A valine in a surface loop, next to the edge of a β-sheet and near a helix, marks the site on a DUF4276 domain-containing protein where a nanobody is modelled to sit. All structures and binding outcomes here are computer predictions, not measurements.

The target sequence is: MKGSVILIIVEGISDEETLVPWINRTINKLKKRVTPIVIHGDMLTRYKKYSKEFEITSSNVTKELQKVVNSFLKKPSNVIKWADIIKIYYVTDTDNCFKIEKENLINKRKCLNKLFKLKKIGKSKDSRQQPFEVIFFGNNLEHVLYGIENKLSDKEKTKLSTEFAIDVSNGEKDFKSSFSQSEIKTWNIYEESYKEIQNYKGRATNITALIEEIENGFKFL

The starting nanobody is: EVQLVESGGGLVQPGGSLRLSCAASGSGFIPNVMAWYRQAPGKGRELVAGILRSGGTNYADSVKGRFTISRDNAKNTLYLQMNSLRPEDTAVYYCAFNFGVLSLSPEFGYWGQGTLVTVSS

Modelled complex:
């Protein structure tokens, strides 16, 4: 059997709640022969224990991404093999890291710039390499969707993501058009997205690349 | 509301066969992943076999060539054909379904109550 798993690495529950219902419904409706799998990988915000030093920097971010994937695959109870995976997405917020000159945001910017250019990843350098893309929300998911600029608690984020998912499922909102509002900068070409986000200040996302792949990709799997 | 019900367990002699079934009720969604786990007395629960919505399968080394996992998406039913059974296959067998996009291990969200398989002479 050819690989058929799309692995989506998210940082938080609100990203999962926003994405999963739409992905599952779309895969079912279009009868796509793919299996979406979401895992949590909050790798860009971790600090070393008892230190303010970042655990992950641009020098090790690729290895740390490999560790997240390999740790998932090595679980004795895991059904999924490396050979099943056909594409990997990393979903993250920019958190204004391209505009604000703070130490943690400078570190995030450097890590994201490394990941943007990482077009493939393998379990090791000798393994089959899988396509890899970063899906970003600038400055964050809630800012993109609602224009909210203030920091939200985890409870507030969850409330919004739950309401969005319900509204999409009952037809009050359309998933694609919610991310394509006139106030939101989007991209059809992945490379343009990460080059242009460097200097863009407003609400922006390249989630349209994921939407296009889910809706129009994987046709003959 | 979602309930998983296993059936097909029992007592069988070494070399025999059993077919396990697991039916889901209360859900209109097709599971992304279905799996069989087993737990022998005094041991942890271990993966026996899994099957993806796409049809991809994964087997524990100890059952490869002897067990076959399959699924019927229209009935939301999972099967395990167990052939050439050995005493070390004795365990409670559990089915697990994942309807959402979550980690496969071991938080499937939905588990059956288990069916006992005993292989002894």
């Amino acid at each position: 059997m050819k690989g058929s798993v799309i692995l989506i690495i998210v940082e938080g529950i609100s990203d999962e709640e926003t994405l999963v219902p739409w992905i599952n419904r779309t895969i079912n409706k279009l009868k796509k022969r793919v299996t979406p799998i979401v895992i949590h990988g909050d790798m860009l915000t971790r600090y070393k224990k008892y230190s303010k030093e970042f655990e992950i920097t641009s020098s090790n971010v690729t290895k740390e991404l490999q560790k997240v994937v390999n740790s998932f695959l090595k679980k004795p109870s895991n059904v999924i093999k490396w050979a099943d995976i056909i594409k990997i997405y990393y979903v993250t917020d920019t958190d204004n890291c391209f505009k604000i000159e703070k130490e943690n945001l400078i570190n995030k910017r450097k890590c994201l710039n490394k990941l943007f250019k990482l077009k493939k990843i393998g379990k090791s350098k000798d393994s089959r390499q899988q396509p890899f893309e970063v899906i970003f929300f600038g400055n964050n998911l809630e800012h993109v969707l609602y224009g909210i600029e203030n920091k939200l608690s985890d409870k507030e984020k969850t409330k919004l993501s739950t309401e969005f998912a319900i509204d999409v499922s009952n037809g009050e909102k359309d998933f694609k058009s919610s991310f394509s509002q006139s106030e939101i900068k989007t991209w059809n070409i992945y490379e343009e997205s990460y080059k242009e986000i460097q200097n863009y200040k407003g609400r922006a996302t390249n989630i349209t690349a994921l939407i296009e792949e889910i809706e129009n990709g994987f046709k003959f799997l | 509301e979602v309930q998983l019900v296993e059936s097909g367990g029992g007592l069988v002699q070494p070399g025999g066969s059993l077919r396990l079934s697991c039916a889901a009720s209360g859900s209109g969604f097709i599971p992304n992943v279905m799996a069989w786990y087993r737990q022998a007395p005094g041991k942890g629960r271990e993966l026996v076999a899994g099957i993806l919505r796409s049809g991809g399968t994964n087997y524990a080394d100890s059952v490869k060539g002897r067990f076959t996992i399959s699924r019927d998406n229209a009935k939301n039913t999972l099967y395990l054909q167990m052939n050439s059974l050995r005493p070390e296959d004795t365990a409670v067998y559990y089915c697990a379904f994942n309807f959402g996009v979550l980690s496969l291990s071991p938080e499937f969200g939905y588990w059956g109550q288990g069916t006992l398989v005993t292989v002894s002479s």

Numbering runs sequentially along each chain, not by an antibody scheme. Each step mutates the parent sequence, the best nanobody so far, and is compared with it.

## Step 1: CDR1 and CDR2

What follows from Ile30Ser, Asn32Tyr and Ser54Asn? Ile30 has no steady contact, Asn32 hydrogen-bonds to target Asn24 and rests on its Pro36, and Ser54 bonds to target Ser4.

The set is predicted to impair binding severely and is dropped. No reliable pose emerges, though disturbing two hydrogen bonds at once is a plausible cause.

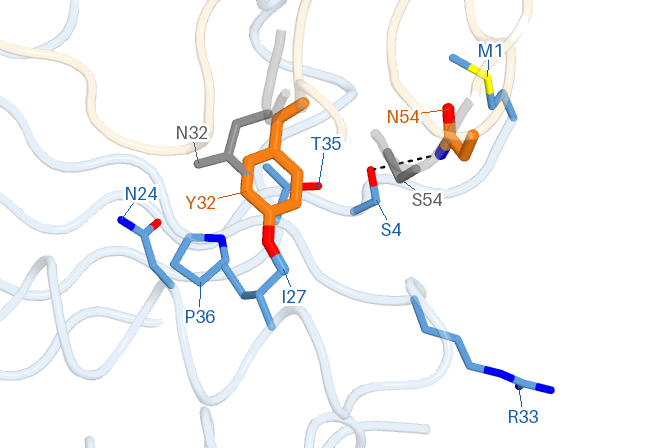
Asn32Tyr and Ser54Asn near target Ser4, Asn24 and Pro36, with old side chains gray, new ones orange and target residues blue. Here and below, any dashes link polar atoms that lie close in one sampled model; some don't hold up in repeat predictions, and the text doesn't count them.

## Step 2: Positions 32, 53 and 108

How does Asn32Tyr fare alongside Arg53Ile and Phe108Tyr? Asn32 holds target Asn24, Arg53 hydrogen-bonds to target Asn28, and Phe108 grazes target Val79.

These mutations are predicted to be highly damaging, so the parent stays. The model cannot place the variant confidently. Two polar links to the helix are at stake, but no single mutation can be blamed.

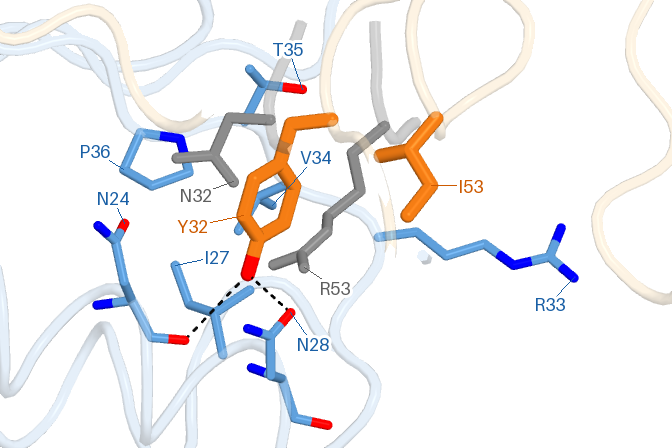
Asn32Tyr and Arg53Ile beside target Asn24, Asn28, Arg33 and Pro36.

## Step 3: Positions 29, 32 and 50

What about Phe29Asn, Asn32Gly and Gly50Phe? Phe29 brushes target Asn28, Asn32 bonds to target Asn24, and Gly50 lies just within reach of target Val79.

The trio is predicted to diminish binding and is set aside. Its pose is uncertain. Glycine removes a hydrogen-bonding side chain, and phenylalanine may crowd Val79.

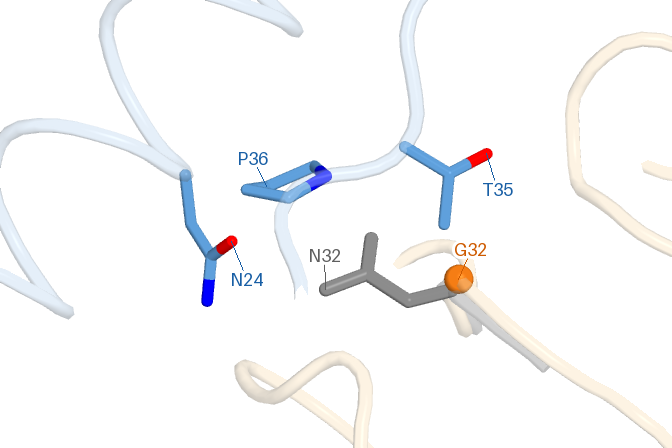
Asn32Gly, laid onto the parent's pose, near target Asn24, Thr35 and Pro36.

## Step 4: Position 32

What does Asn32Lys do alone, replacing the amide that meets target Asn24 and Pro36?

It is predicted to diminish binding sharply and is not kept. No dependable pose is found. In the starting arrangement, a long, charged side chain appears unable to stand in for the compact asparagine.

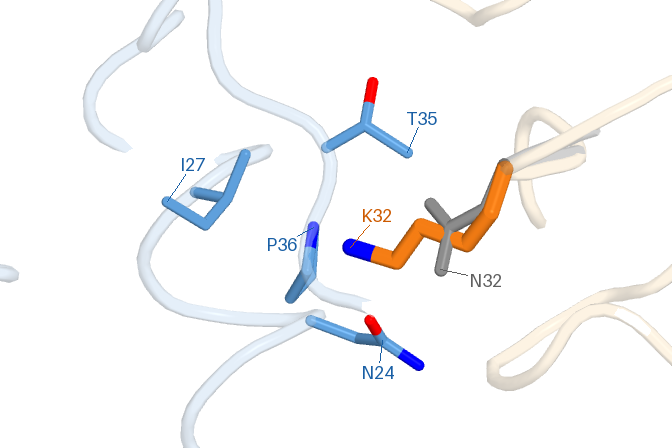
Asn32Lys, laid onto the parent's pose, near target Asn24, Ile27 and Pro36.

## Step 5: All three CDRs

How do Asn32Leu, Ala35Leu, Gly50Asp and Val101Thr combine? Asn32 bonds to target Asn24, Ala35 and Gly50 skim target Val79, and Val101 leans on target Val38.

Together they are predicted to impair binding greatly, and the parent stands. Without a trustworthy pose the cause is unclear, although aspartate and threonine both bring polarity to hydrophobic neighbours.

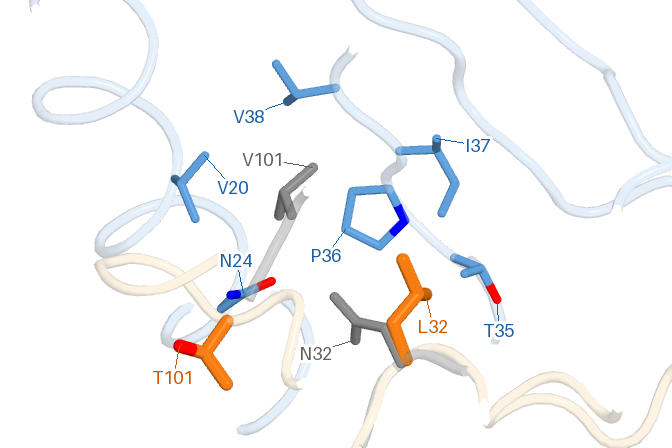
Val101Thr and Asn32Leu, laid onto the parent's pose, near target Val20, Asn24, Pro36 and Val38.

## Step 6: Positions 29, 53 and 104

What comes of Phe29Ser, Arg53Ile and Leu104Gly? Phe29 brushes target Asn28, Arg53 bonds to it, and Leu104 grazes target Phe72.

This combination is predicted to improve binding and becomes the parent sequence. The pose shifts. Ser29 bonds to target Asn28, Ile53 lies against target Arg33, and the Gly104 backbone bonds to the target's Val38 backbone and Lys75. Binder Asn32 trades Asn24 for bonds to target Val34 and Thr35. Glycine may let CDR3 approach the strand edge, though its share is not isolated.

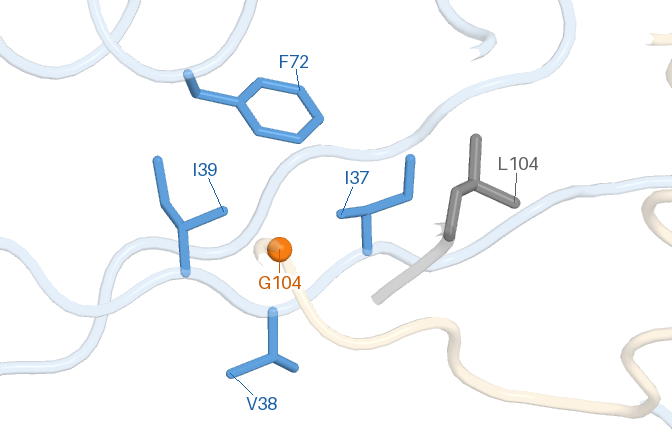
Leu104Gly, with the old binder laid onto the new pose, near target Ile37, Val38 and Phe72.

## Step 7: Position 104

What happens with Gly104Tyr, where the glycine backbone bonds to target Val38 and Lys75?

The mutation is predicted to be damaging, so glycine stays. Tyrosine makes only glancing contact with Val38 and Phe72. Its backbone bonds are gone, as are CDR1 bonds to target Asn28 and Val34. Like leucine earlier, a bulky side chain probably keeps the loop off the strand.

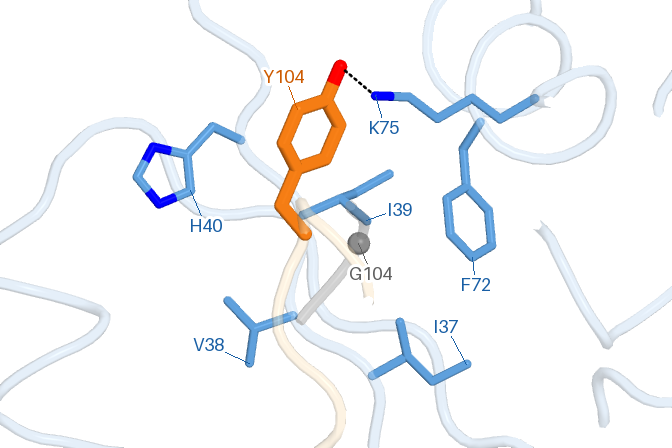
Gly104Tyr beside target Val38, Phe72 and Lys75.

## Step 8: Position 106

And Pro106Gly, at a proline resting against target Ser77?

This mutation is predicted to boost binding and is carried forward. Glycine hardly reaches Ser77. Binder Leu102 gains contact with target Ile80 but loses a backbone bond to Val38, and binder Val101 leaves Asn24. These contacts do not clearly explain the gain; a more flexible loop may help.

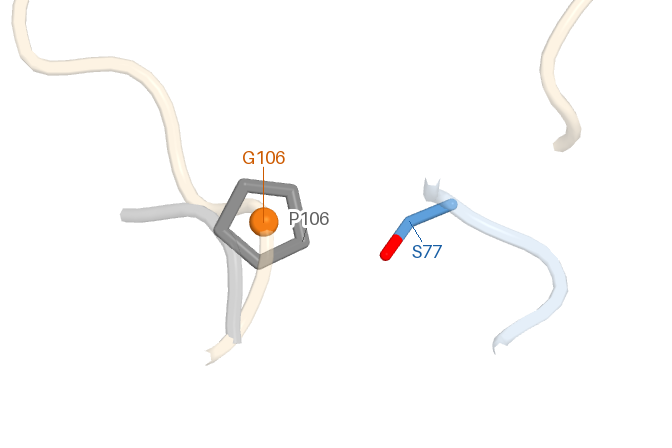
Pro106Gly next to target Ser77.

## Step 9: CDR2 and CDR3

What do Gly56His, Val101Met, Ser105Glu and Gly106Asn bring? Gly56 skims target Asp84, and Val101 nestles among target Val20, Ile23, Pro36 and Val38, its backbone bonding to Asn24. Ser105 lightly meets target Lys75 and Ser77, and Gly106 just reaches Ser77.

The group is predicted to be very damaging and is discarded. In a shifted pose, His56 bonds to Asp84, but Glu105 and Asn106 hold no steady contact. Met101 leaves Ile23 and Pro36, reaching toward target Glu16 and His40. Methionine may be too long for the hollow that valine fills.

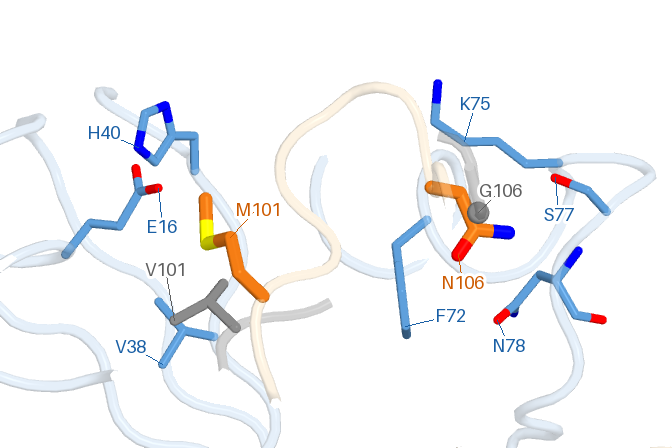
Val101Met and Gly106Asn, with the old binder laid onto the new pose, near target Glu16, Val38, His40 and Ser77.

## Step 10: Along CDR2

How does the interface respond to Gly50Trp, Leu52Arg, Thr57Asp and Asn58Gln? Gly50 grazes target Val79, and Leu52 lies on target Ile80 and Asp84. The Thr57 backbone bonds to target Lys81, while Asn58 touches Lys81 and bonds to the Val79 backbone.

The mutations are predicted to diminish binding steeply, and none is kept. The pose is unresolved, but larger side chains may overcrowd this close approach to the target loop.

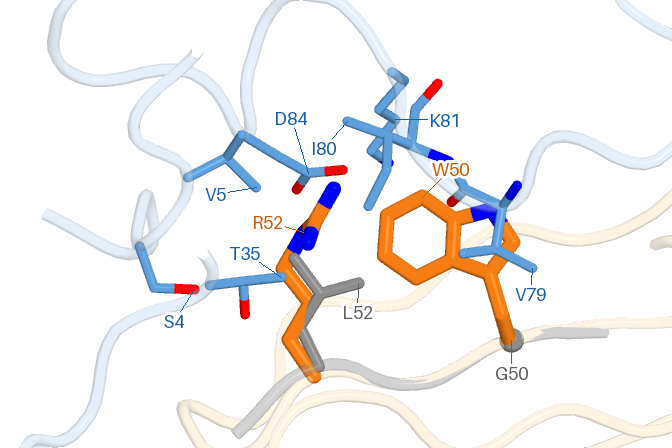
Leu52Arg and Gly50Trp, laid onto the parent's pose, near target Val79, Ile80 and Asp84.

## Step 11: Positions 50, 56, 57 and 103

What of Gly50Ala, Gly56Arg, Thr57Met and Ser103Phe? The glycines skim target Val79 and Asp84 respectively, the Thr57 backbone bonds to target Lys81, and Ser103 brushes target Ile37 and Val38.

The set is predicted to be advantageous and forms the new parent. Ala50 meets Val79, Arg56 makes a salt bridge with Asp84 and reaches target Met1 and Ala83, and Phe103 covers target Glu16 and Val20. Met57 has no steady contact. The added packing and charge pairing probably outweigh lost bonds, including those to target Asn28 and Ser4.

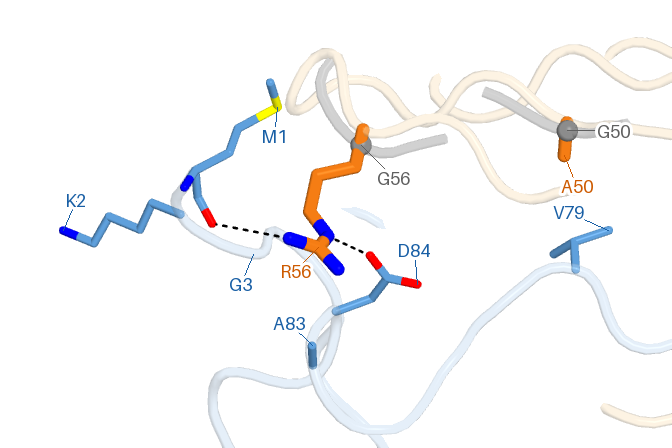
Gly56Arg and Gly50Ala near target Met1, Val79, Ala83 and Asp84.

## Step 12: CDR1 and CDR3

How do Asn32Lys, Val33Ile, Leu102Ile and Phe103Arg fare? Asn32 bonds to target Val34 and Thr35, and Val33 touches target Thr35 and Val79. Leu102 lies on target Ile37 and pairs backbones with Pro36 and Val38, while Phe103 covers target Glu16 and Val20.

They are predicted to impair binding, leaving the parent unchanged. Binder Lys32 reaches target Ile27 and the backbone of target Lys32, Arg103 forms a salt bridge with Glu16, and both isoleucines retain their predecessors' contacts. However, binder Val101 loses target Val38, and Ile53 loses Val34. The isoleucines may subtly disturb the fit along the strand.

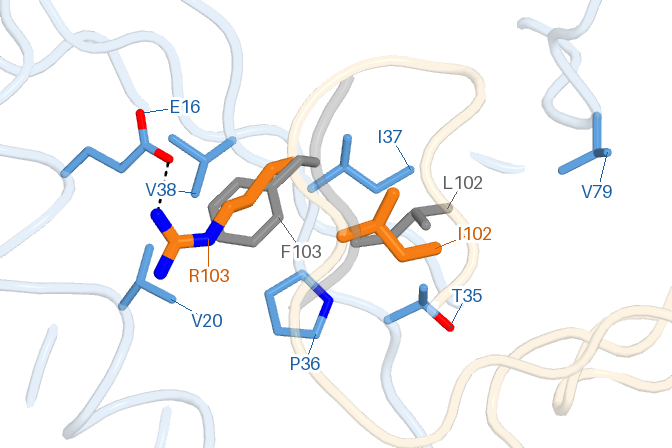
Leu102Ile and Phe103Arg beside target Glu16, Val20, Pro36, Ile37 and Val38.

## Step 13: Positions 35, 53 and 100

What follows Ala35Gly, Ile53Val and Gly100Trp? Ala35 grazes target Val79, and Ile53 lies against target Arg33 and Val34, its backbone bonding to Arg33. Gly100 sits near target Asn24, Ile27, Asn28 and Pro36.

Binding is predicted to diminish drastically, and the variant is dropped. No convincing pose results. Tryptophan in glycine's enclosed space is a likely culprit, though it is not tested alone.

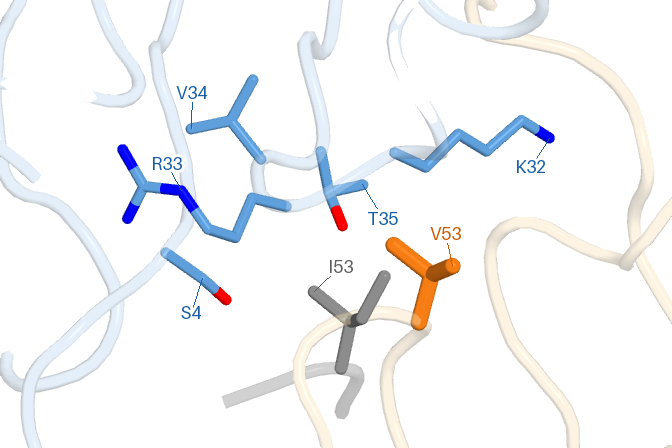
Ile53Val near target Arg33, Val34 and Thr35.

## Step 14: Positions 29, 32, 56 and 103

What if Asn32Lys and Phe103Arg accompany Ser29Leu and Arg56Ser? Ser29 has no steady contact, Asn32 bonds to target Val34 and Thr35, Arg56 pairs with target Asp84, and Phe103 covers target Glu16 and Val20.

This version is predicted to improve binding and is adopted. Leu29 rests on target Asn28, and binder Lys32 bonds to Asn28, Thr35 and the target's Lys32 backbone. Ser56 hydrogen-bonds to Asp84, and Arg103 forms a salt bridge with Glu16. Lysine at 32, predicted to be damaging in step 4, seems acceptable in the shifted pose. Since step 12 shares two of these mutations, their companions evidently matter.

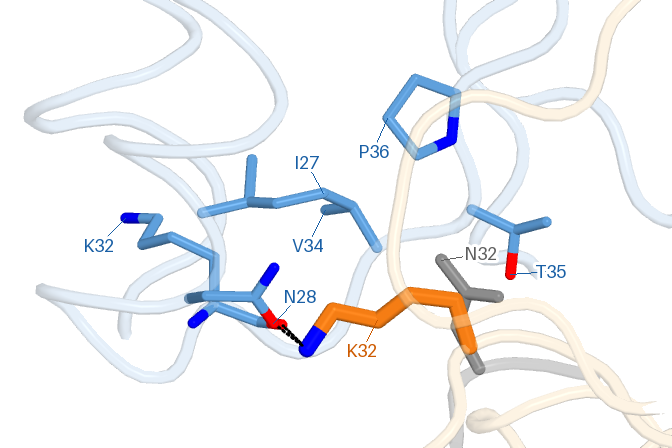
Asn32Lys among target Ile27, Asn28, Lys32 and Thr35.

## The resulting nanobody

The best design overall comes from step 14. It has a confidently modelled interface and is predicted to bind far better than the start.

Its sequence is: EVQLVESGGGLVQPGGSLRLSCAASGSGLIPKVMAWYRQAPGKGRELVAAILISGSMNYADSVKGRFTISRDNAKNTLYLQMNSLRPEDTAVYYCAFNFGVLRGSGEFGYWGQGTLVTVSS

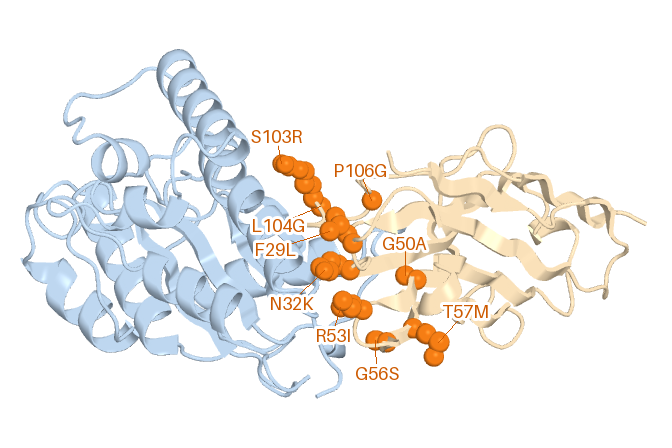
The final complex, with the target pale blue, the binder pale orange and side chains that differ from the start as orange spheres.

What does this target want? The predictions favor a CDR3 lying along its strand edge, with binder Leu102 and Gly104 making backbone bonds to target Pro36 and Val38. Compact, hydrophobic Val101 fills the hollow between helix and strand, Arg103 complements target Glu16, and glycine is preferred at 104 and 106.

Target Val79 is enclosed by nonpolar binder residues Val33, Leu47, Ala50 and Phe108. Around it, binder Tyr37, Ser56 and Asn58 supply hydrogen bonds to target Ser77, Asp84 and Lys81. Binder Ile53 lies against target Arg33, while position 32 suits a polar side chain matched to the pose.

The predictions disfavor bulk at binder position 104. Less certainly, because these mutations come in groups, they also argue against large residues at 50 and 100 and against replacing Val101.